User: A phenylalanine sits beside a glutamate in a loop of the sensory transduction regulator from Streptococcus, marking the site for a 63-residue minibinder.

The target sequence is: MDQINEKFQQFLSGKNFVLKKQGTDHSWIYQGKLQITEFHMVDFAIQLDKEDKEAIYQIVFTNIAYCRNLKEYSEWVTLINELNVEQAGSYYFCIDNDGKVFLRHIGIVKDDLEQLFRILTSAGEVIRQASQKIEHQFGVTVIL

The starting binder is: HETPAERFFRRKFEALQRNRGELTDEQQRRYLVSLYHAAREYGVSSWADKILAAIEADGFPID

Predicted starting complex, target first:
Amino acid sequence: MDQINEKFQQFLSGKNFVLKKQGTDHSWIYQGKLQITEFHMVDFAIQLDKEDKEAIYQIVFTNIAYCRNLKEYSEWVTLINELNVEQAGSYYFCIDNDGKVFLRHIGIVKDDLEQLFRILTSAGEVIRQASQKIEHQFGVTVIL
Amino acid sequence: HETPAERFFRRKFEALQRNRGELTDEQQRRYLVSLYHAAREYGVSSWADKILAAIEADGFPID
Repeated sequence: MDQINEKFQQFLSGKNFVLKKQGTDHSWIYQGKLQITEFHMVDFAIQLDKEDKEAIYQIVFTNIAYCRNLKEYSEWVTLINELNVEQAGSYYFCIDNDGKVFLRHIGIVKDDLEQLFRILTSAGEVIRQASQKIEHQFGVTVIL
Repeated sequence: HETPAERFFRRKFEALQRNRGELTDEQQRRYLVSLYHAAREYGVSSWADKILAAIEADGFPID
């Protein structure tokens, strides 16, 4: 059945944490935004597999940063690696072929929905610190 | 009246110009060019034009 997603939806309701949600054949997808600074908001999506006891989930955060100048791409890759070594915690930063930076976490949840929620909300400080280092090296790349 | 996005670019641009003495030429170029491209992409053309003028006045390449 899908007891984990049912419990997660009840958990979010209890927190007054409203997310856009959409069911698929094998998972639920929950979408929202995290405010990083006054002028920087990141998007996130949680994909939580439909299971009763134990489910794999993934959280992806987008709109973190953007390498527009491909001549700088190797410098960006180097910085992303440094961020992953020093500051990413249980998440990992990625840069795609278009130069867009995102943060990803993959985990397994049984019954500790508070820990899942904490992983979601704690990403904001990780992103904020990374954004400061990115801006220091490359300047402002995204807003809002 | 100034929109939130216009205020963001104004504040960033003014801070860059105030702090010019603390930046290398390469830092200044990189910060101005990045801010210019962001202003264009976000559609804040008034500030994109002002930032471009500063880039050109300093003789910095756009790329």

How should I read the comparisons between variants?

Advisor: Every gain, loss or lack of change described here is a computed estimate, and the structures are likewise modelled rather than measured. Each variant is made from and compared with the template, the best design so far. Substitutions are always in the binder, and the residues they touch belong to the target.

User: What does F8Y/R30Y do? In helix 1, F8 rests against target F39, V140 and I143. In helix 2, R30 forms salt bridges with target E72 and E75, hydrogen-bonds to the Q137 backbone and touches F138.

Advisor: Predicted binding is far weaker, and the binder has no reliable placement. Tyrosine cannot supply arginine's positive charge to the two glutamates, a plausible cause, though the hydroxyl added at position 8 could also matter.

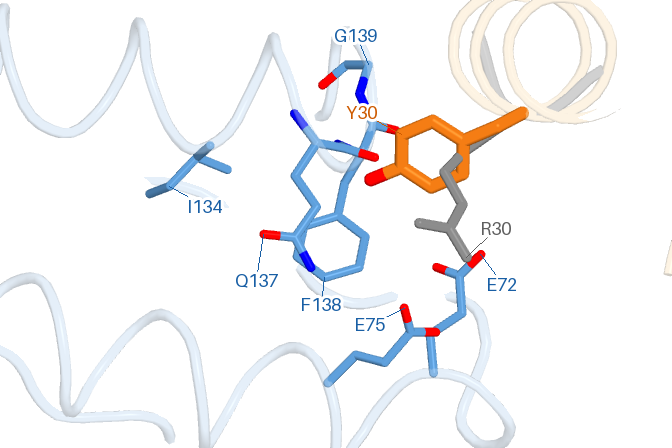
R30Y laid onto the template's pose near target E72, E75, Q137 and F138, with the old side chain gray, the new one orange and target residues blue. Dashes in these pictures mark polar contacts in a single prediction; the text goes by what most predictions agree on, which may be fewer bonds.

User: And R30L alone, replacing that same partner of E72 and E75?

Advisor: This too makes predicted binding much weaker, with no dependable pose. Leucine keeps a hydrocarbon surface but offers neither a charge nor a side-chain hydrogen bond, so packing alone seems insufficient here.

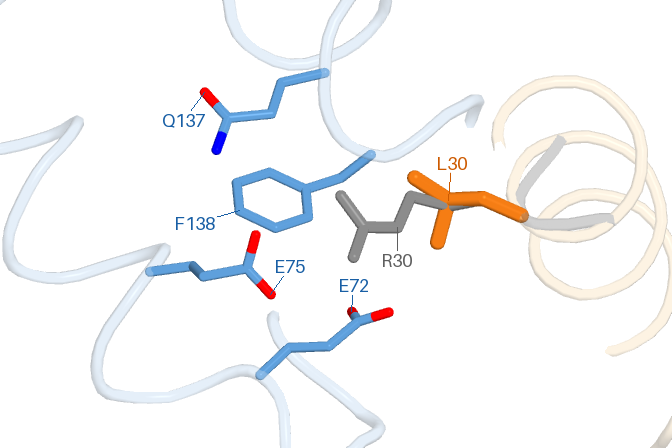
R30L overlaid on the template's pose, with target E72, E75, Q137 and F138.

User: P4, early in helix 1, only grazes target F39. What about P4R?

Advisor: Predicted binding is stronger, and this variant becomes the template. R4 hydrogen-bonds to the backbone of target E38 and lies against F39 and L144. The longer side chain probably helps by reaching surface that proline leaves uncovered.

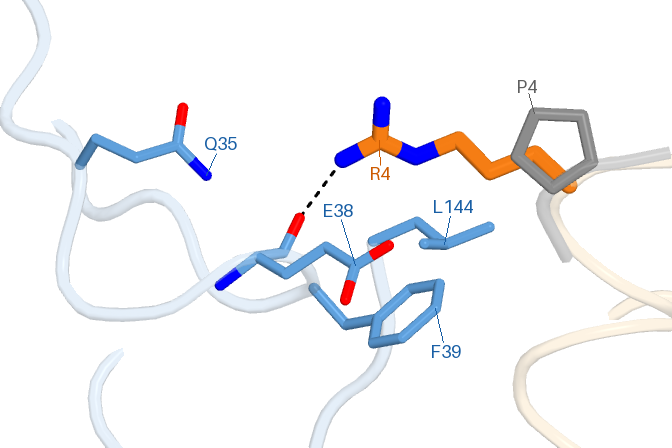
P4R beside target Q35, E38, F39 and L144.

User: L23, in the loop between helices 1 and 2, has no lasting contact with the target. How does L23Y fare?

Advisor: It gives stronger predicted binding and is carried forward. Y23 has no steady partner either, and binder Y31 loses its contact with target F138, so the contacts do not explain the gain.

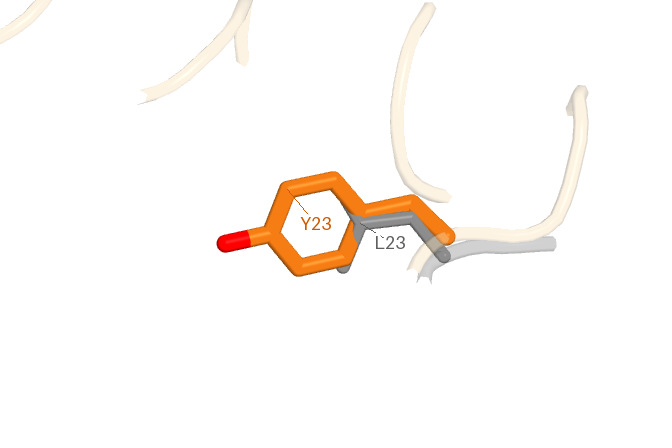
L23Y, with no target residue near enough to draw.

User: What happens with F8V/R30Y? F8 still touches target F39, V140 and I143, and R30 still pairs with E72 and E75.

Advisor: Predicted binding becomes far weaker, and no trustworthy pose emerges. Losing the arginine is again a likely reason. The smaller valine may also cover less of the hydrophobic patch, but its share cannot be separated.

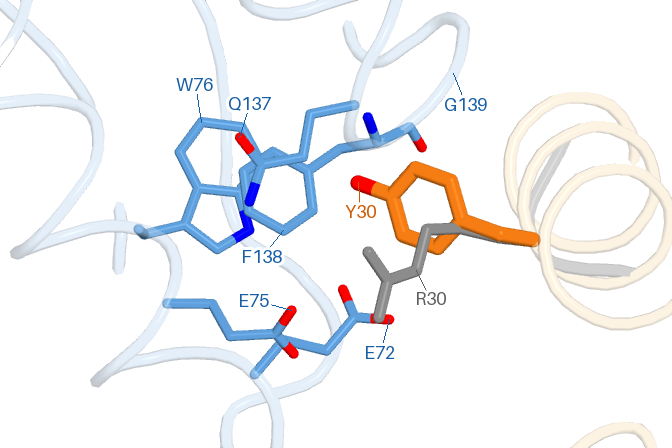
R30Y placed on the template's pose among target E72, E75, W76, Q137 and F138.

User: Consider R4Y/Y42K. R4 bonds to the target's E38 backbone and touches F39, while Y42 in helix 2 leans on I143 and bonds to its backbone.

Advisor: The pair strengthens predicted binding, and both substitutions enter the template. Y4 keeps the E38 bond and touches F39 and L144, K42 lies along I143 and L144, and binder H37 gains contact with target R68. Fuller coverage of L144 may help, though neither substitution can be credited alone.

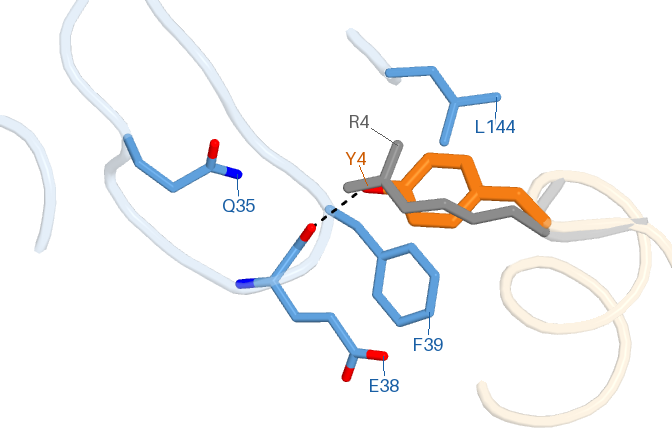
R4Y near target Q35, E38, F39 and L144.

User: What about Y4R/H37Q, which alters that tyrosine at target E38, F39 and L144 and the helix 2 histidine at R68?

Advisor: Predicted binding is about the same, so the template stays. R4 retains the E38 bond and the F39 contact, while Q37 only brushes R68. Both positions appear to allow some variation, unless opposing effects cancel.

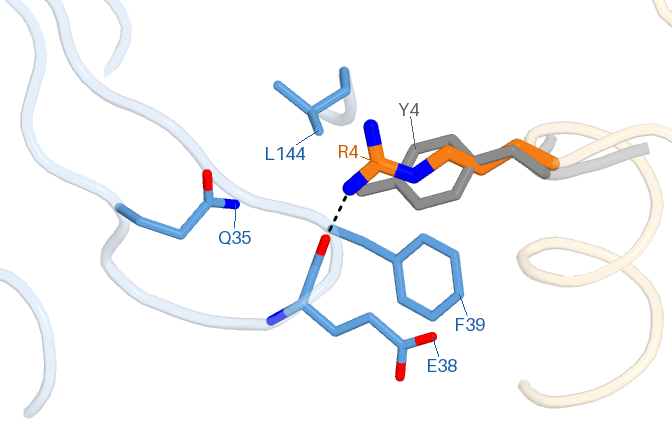
Y4R with target Q35, E38, F39 and L144.

User: R11 in helix 1 forms a salt bridge with target E38 and touches F39. What follows from R11V?

Advisor: Predicted binding is weaker, and the variant is set aside. V11 still meets F39 but cannot pair with E38. Elsewhere, binder F8 loses target I143, while binder S34 gains a bond to the F138 backbone. The lost salt bridge may be a cost in this setting.

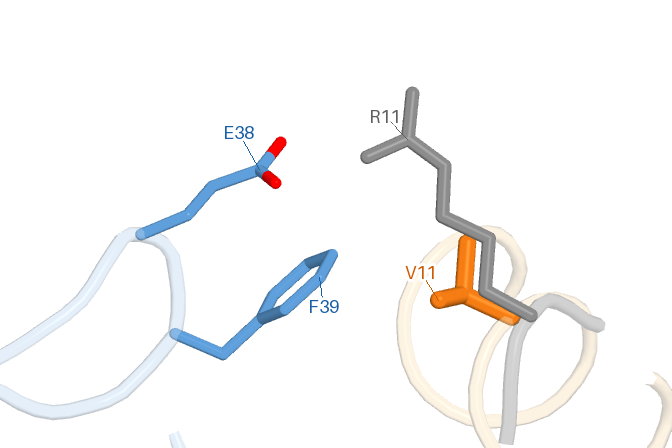
R11V next to target E38 and F39.

User: How does Y4I compare, given that Y4 bonds to the target's E38 backbone and covers F39 and L144?

Advisor: It leaves predicted binding essentially unchanged, and the template keeps Y4. I4 touches F39 and L144 without the hydrogen bond, and binder E41 stops packing against target R68. The bond to E38 therefore looks dispensable when nonpolar contact remains.

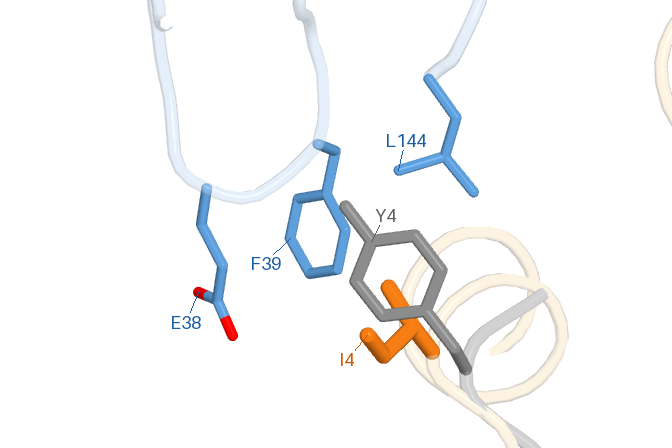
Y4I alongside target E38, F39 and L144.

User: And R11V/D25I? R11 touches target E38 and F39 as before, while D25, at the start of helix 2, has no regular partner.

Advisor: Together they give stronger predicted binding and become the template. V11 touches F39, and I25 makes no steady contact. Binder R7 now reaches target F39, and target H136 gains a backbone hydrogen bond from binder E22 and packing from Y23. Binder F8 loses I143, K12 loses V140, and Y31 loses its bond to the H136 backbone.

Since R11V alone is unfavorable, the gain points to D25I, at least alongside V11. It may act indirectly, settling the neighboring loop against H136.

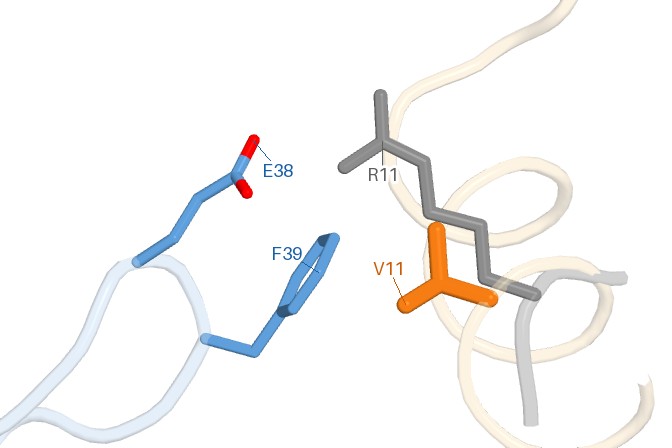
R11V, from R11V/D25I, with target E38 and F39.

User: In helix 2, Y31 now rests on target E135 and V140, and H37 on R68. What does Y31D/H37E do?

Advisor: Predicted binding is much weaker, with no credible placement. Aspartate removes a broad ring and puts negative charge near E135, which could outweigh any attraction between binder E37 and target R68. The two effects are not separated here.

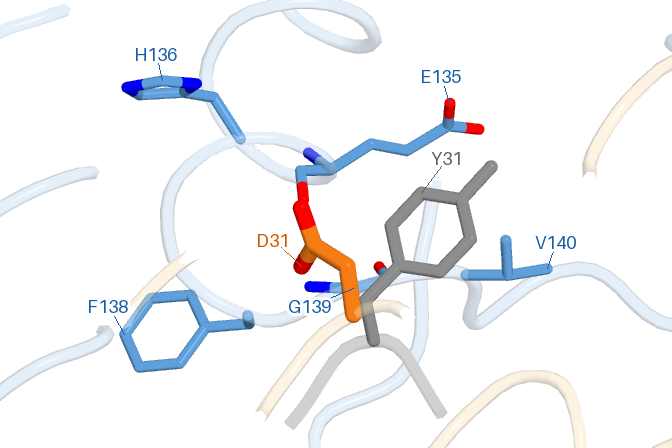
Y31D among target E135, H136, F138, G139 and V140.

User: What of F9V/Y23N? F9 in helix 1 has no steady contact in this template, and Y23 lies against target H136.

Advisor: The result is weaker predicted binding, so neither is kept. V9 scarcely reaches target I143, N23 has no stable partner, and binder E22 loses its bond to H136. Helix 1 trades contacts: R7 and V11 leave target F39, while Y4 bonds to its backbone, F8 regains I143 and K12 regains V140. Releasing H136 is a plausible cause, though F9V may contribute.

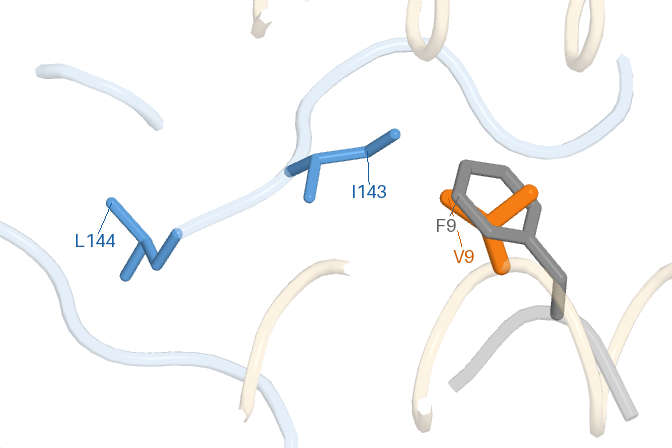
F9V near target I143 and L144.

User: How about R30Q/Y31I? R30 engages target E72, E75, Q137 and F138, and Y31 covers E135 and V140.

Advisor: Predicted binding is far weaker, and the pose is too uncertain to assign contacts. Glutamine can donate hydrogen bonds but has no charge, and isoleucine lacks tyrosine's flat face. Either loss could be responsible.

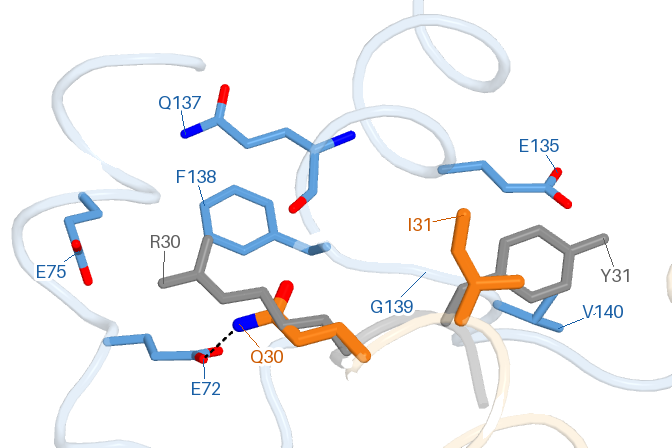
R30Q/Y31I with target E72, E75, E135, Q137, F138 and V140.

User: What if the only substitution is Y31L, at that same contact with E135 and V140?

Advisor: Even alone, it makes predicted binding far weaker. L31 merely skims the target from E135 to G139. Binder V11, E22 and S34 lose contacts with F39, H136 and V140 respectively, although F8 and F9 pick up I143. Hydrophobicity is apparently not enough, and the tyrosine's shape or reach probably helps seat helix 2.

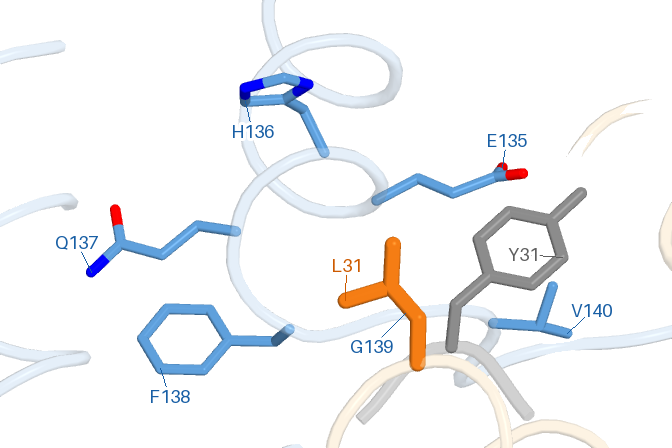
Y31L beside the target stretch from E135 to V140.

User: Q27 in helix 2 touches target H136 and Q137, and H37 touches R68. What comes of Q27Y/H37Y?

Advisor: Much weaker predicted binding leaves the template as it is. Y27 bonds to the target's E135 backbone and meets H136 and G139, while Y37 hardly reaches R68. Binder E22 and Y23 both lose H136, and S34 loses G139. A bulky ring at position 27 may displace the loop despite its new hydrogen bond, though H37Y cannot be excluded.

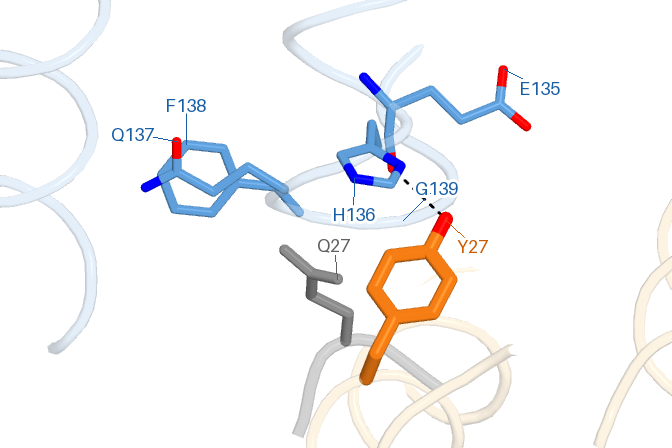
Q27Y with target E135, H136, Q137, F138 and G139.

User: What about Y4P/A5L? Y4 contacts target E38, F39 and L144, and its neighbor A5 just brushes L144.

Advisor: Predicted binding is stronger, and the pair joins the template. P4 only grazes F39 and L144, but L5 now sits against L144, and binder F8 regains I143. Binder K42 loses its contacts with L144, and E41 its salt bridge with R68. Leucine may take over the nonpolar packing, while proline is often tolerated in a helix's first turn, but neither substitution is tested alone.

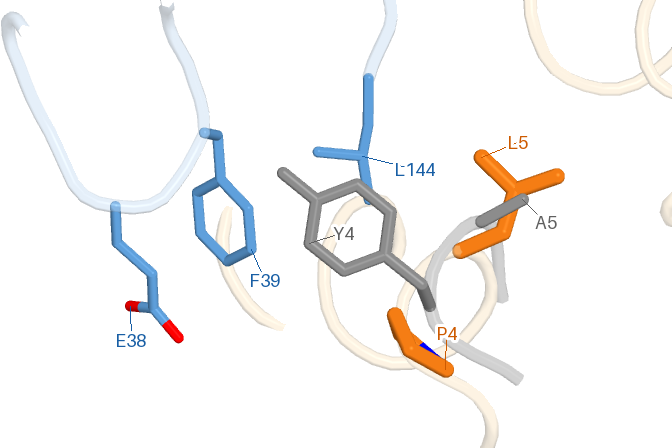
Y4P/A5L near target E38, F39 and L144.

User: And Y23N/L35V, where Y23 touches target H136 and L35 in helix 2 touches V140?

Advisor: Predicted binding turns far weaker, with no reliable pose. Asparagine may give up H136, and the shorter valine, which also suits helices less well, may fall short of V140. The earlier Y23N variant suffers less, but its partner substitution and template differ, so L35V is only a suspect.

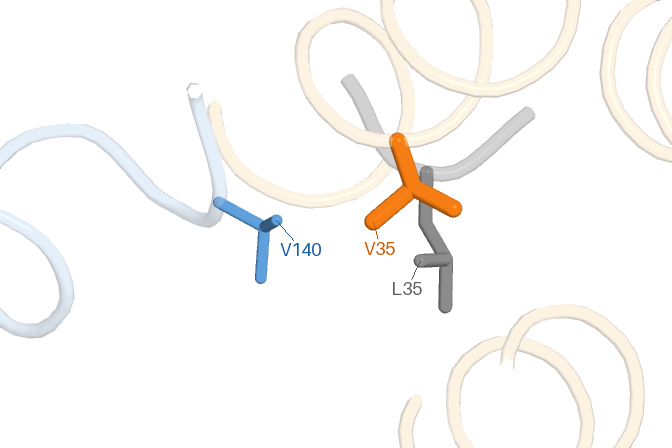
L35V beside target V140.

User: What does Y23R do to that loop contact with H136?

Advisor: It yields much weaker predicted binding, and the binder cannot be placed with confidence. Neither arginine here nor the asparagine variants match tyrosine, which also outperforms leucine. An aromatic ring may suit both H136 and the loop's own shape, since its advantage appears even before that contact does.

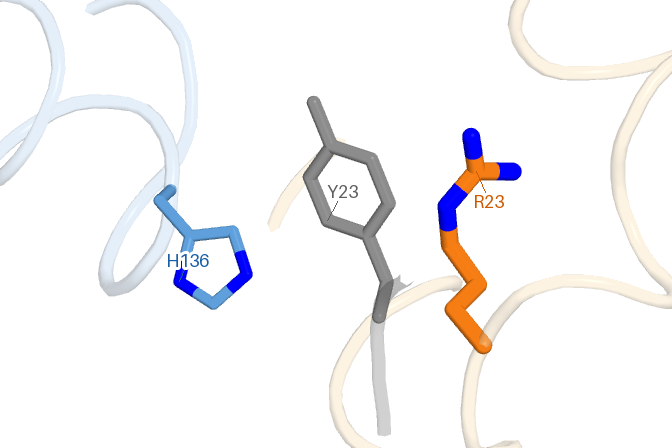
Y23R beside target H136.

User: Which design ranks highest overall?

Advisor: It is the template produced by Y4P/A5L, with far stronger predicted binding than the start and a confidently modelled interface. It differs from the start by A5L/R11V/L23Y/D25I/Y42K, with proline again at position 4.

Its sequence is: HETPLERFFRVKFEALQRNRGEYTIEQQRRYLVSLYHAAREKGVSSWADKILAAIEADGFPID

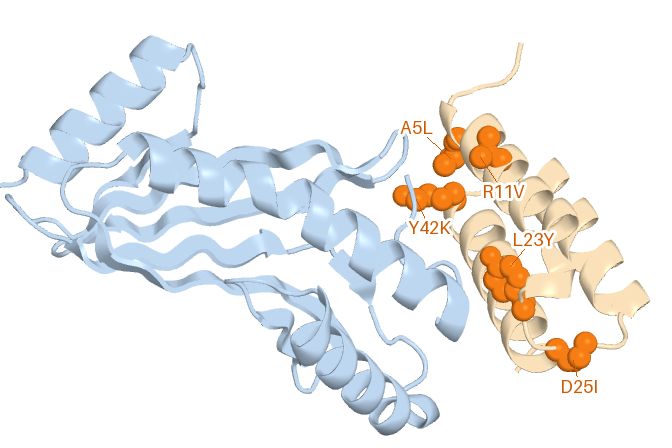
The whole final complex, with the target pale blue, the binder pale orange and side chains that differ from the start as orange spheres.

User: What does this target want from a binder?

Advisor: The predictions most clearly favor arginine at binder position 30, facing target E72 and E75, tyrosine at 31 across E135, G139 and V140, and tyrosine at 23 against H136. Beside them, binder S34 bonds to the V140 backbone and L35 packs against that residue. Isoleucine is favored over aspartate at 25, apparently indirectly.

The target's F39, I143 and L144 form a hydrophobic patch, covered in the model by binder L5, F8, V11, A38 and the long side chain of K42. Binder R7 and K12 add salt bridges to E38 and E135, though no variant tests them. Position 4 accepts several kinds of side chain.

The predictions argue against removing the charge at 30, replacing the ring at 31 with an aliphatic or acidic group, and putting arginine or asparagine at 23. Valine at 11 is favored only together with I25. Changing F8, shortening L35 and adding bulky rings at 27 and 37 also look risky, though that evidence comes only from paired substitutions.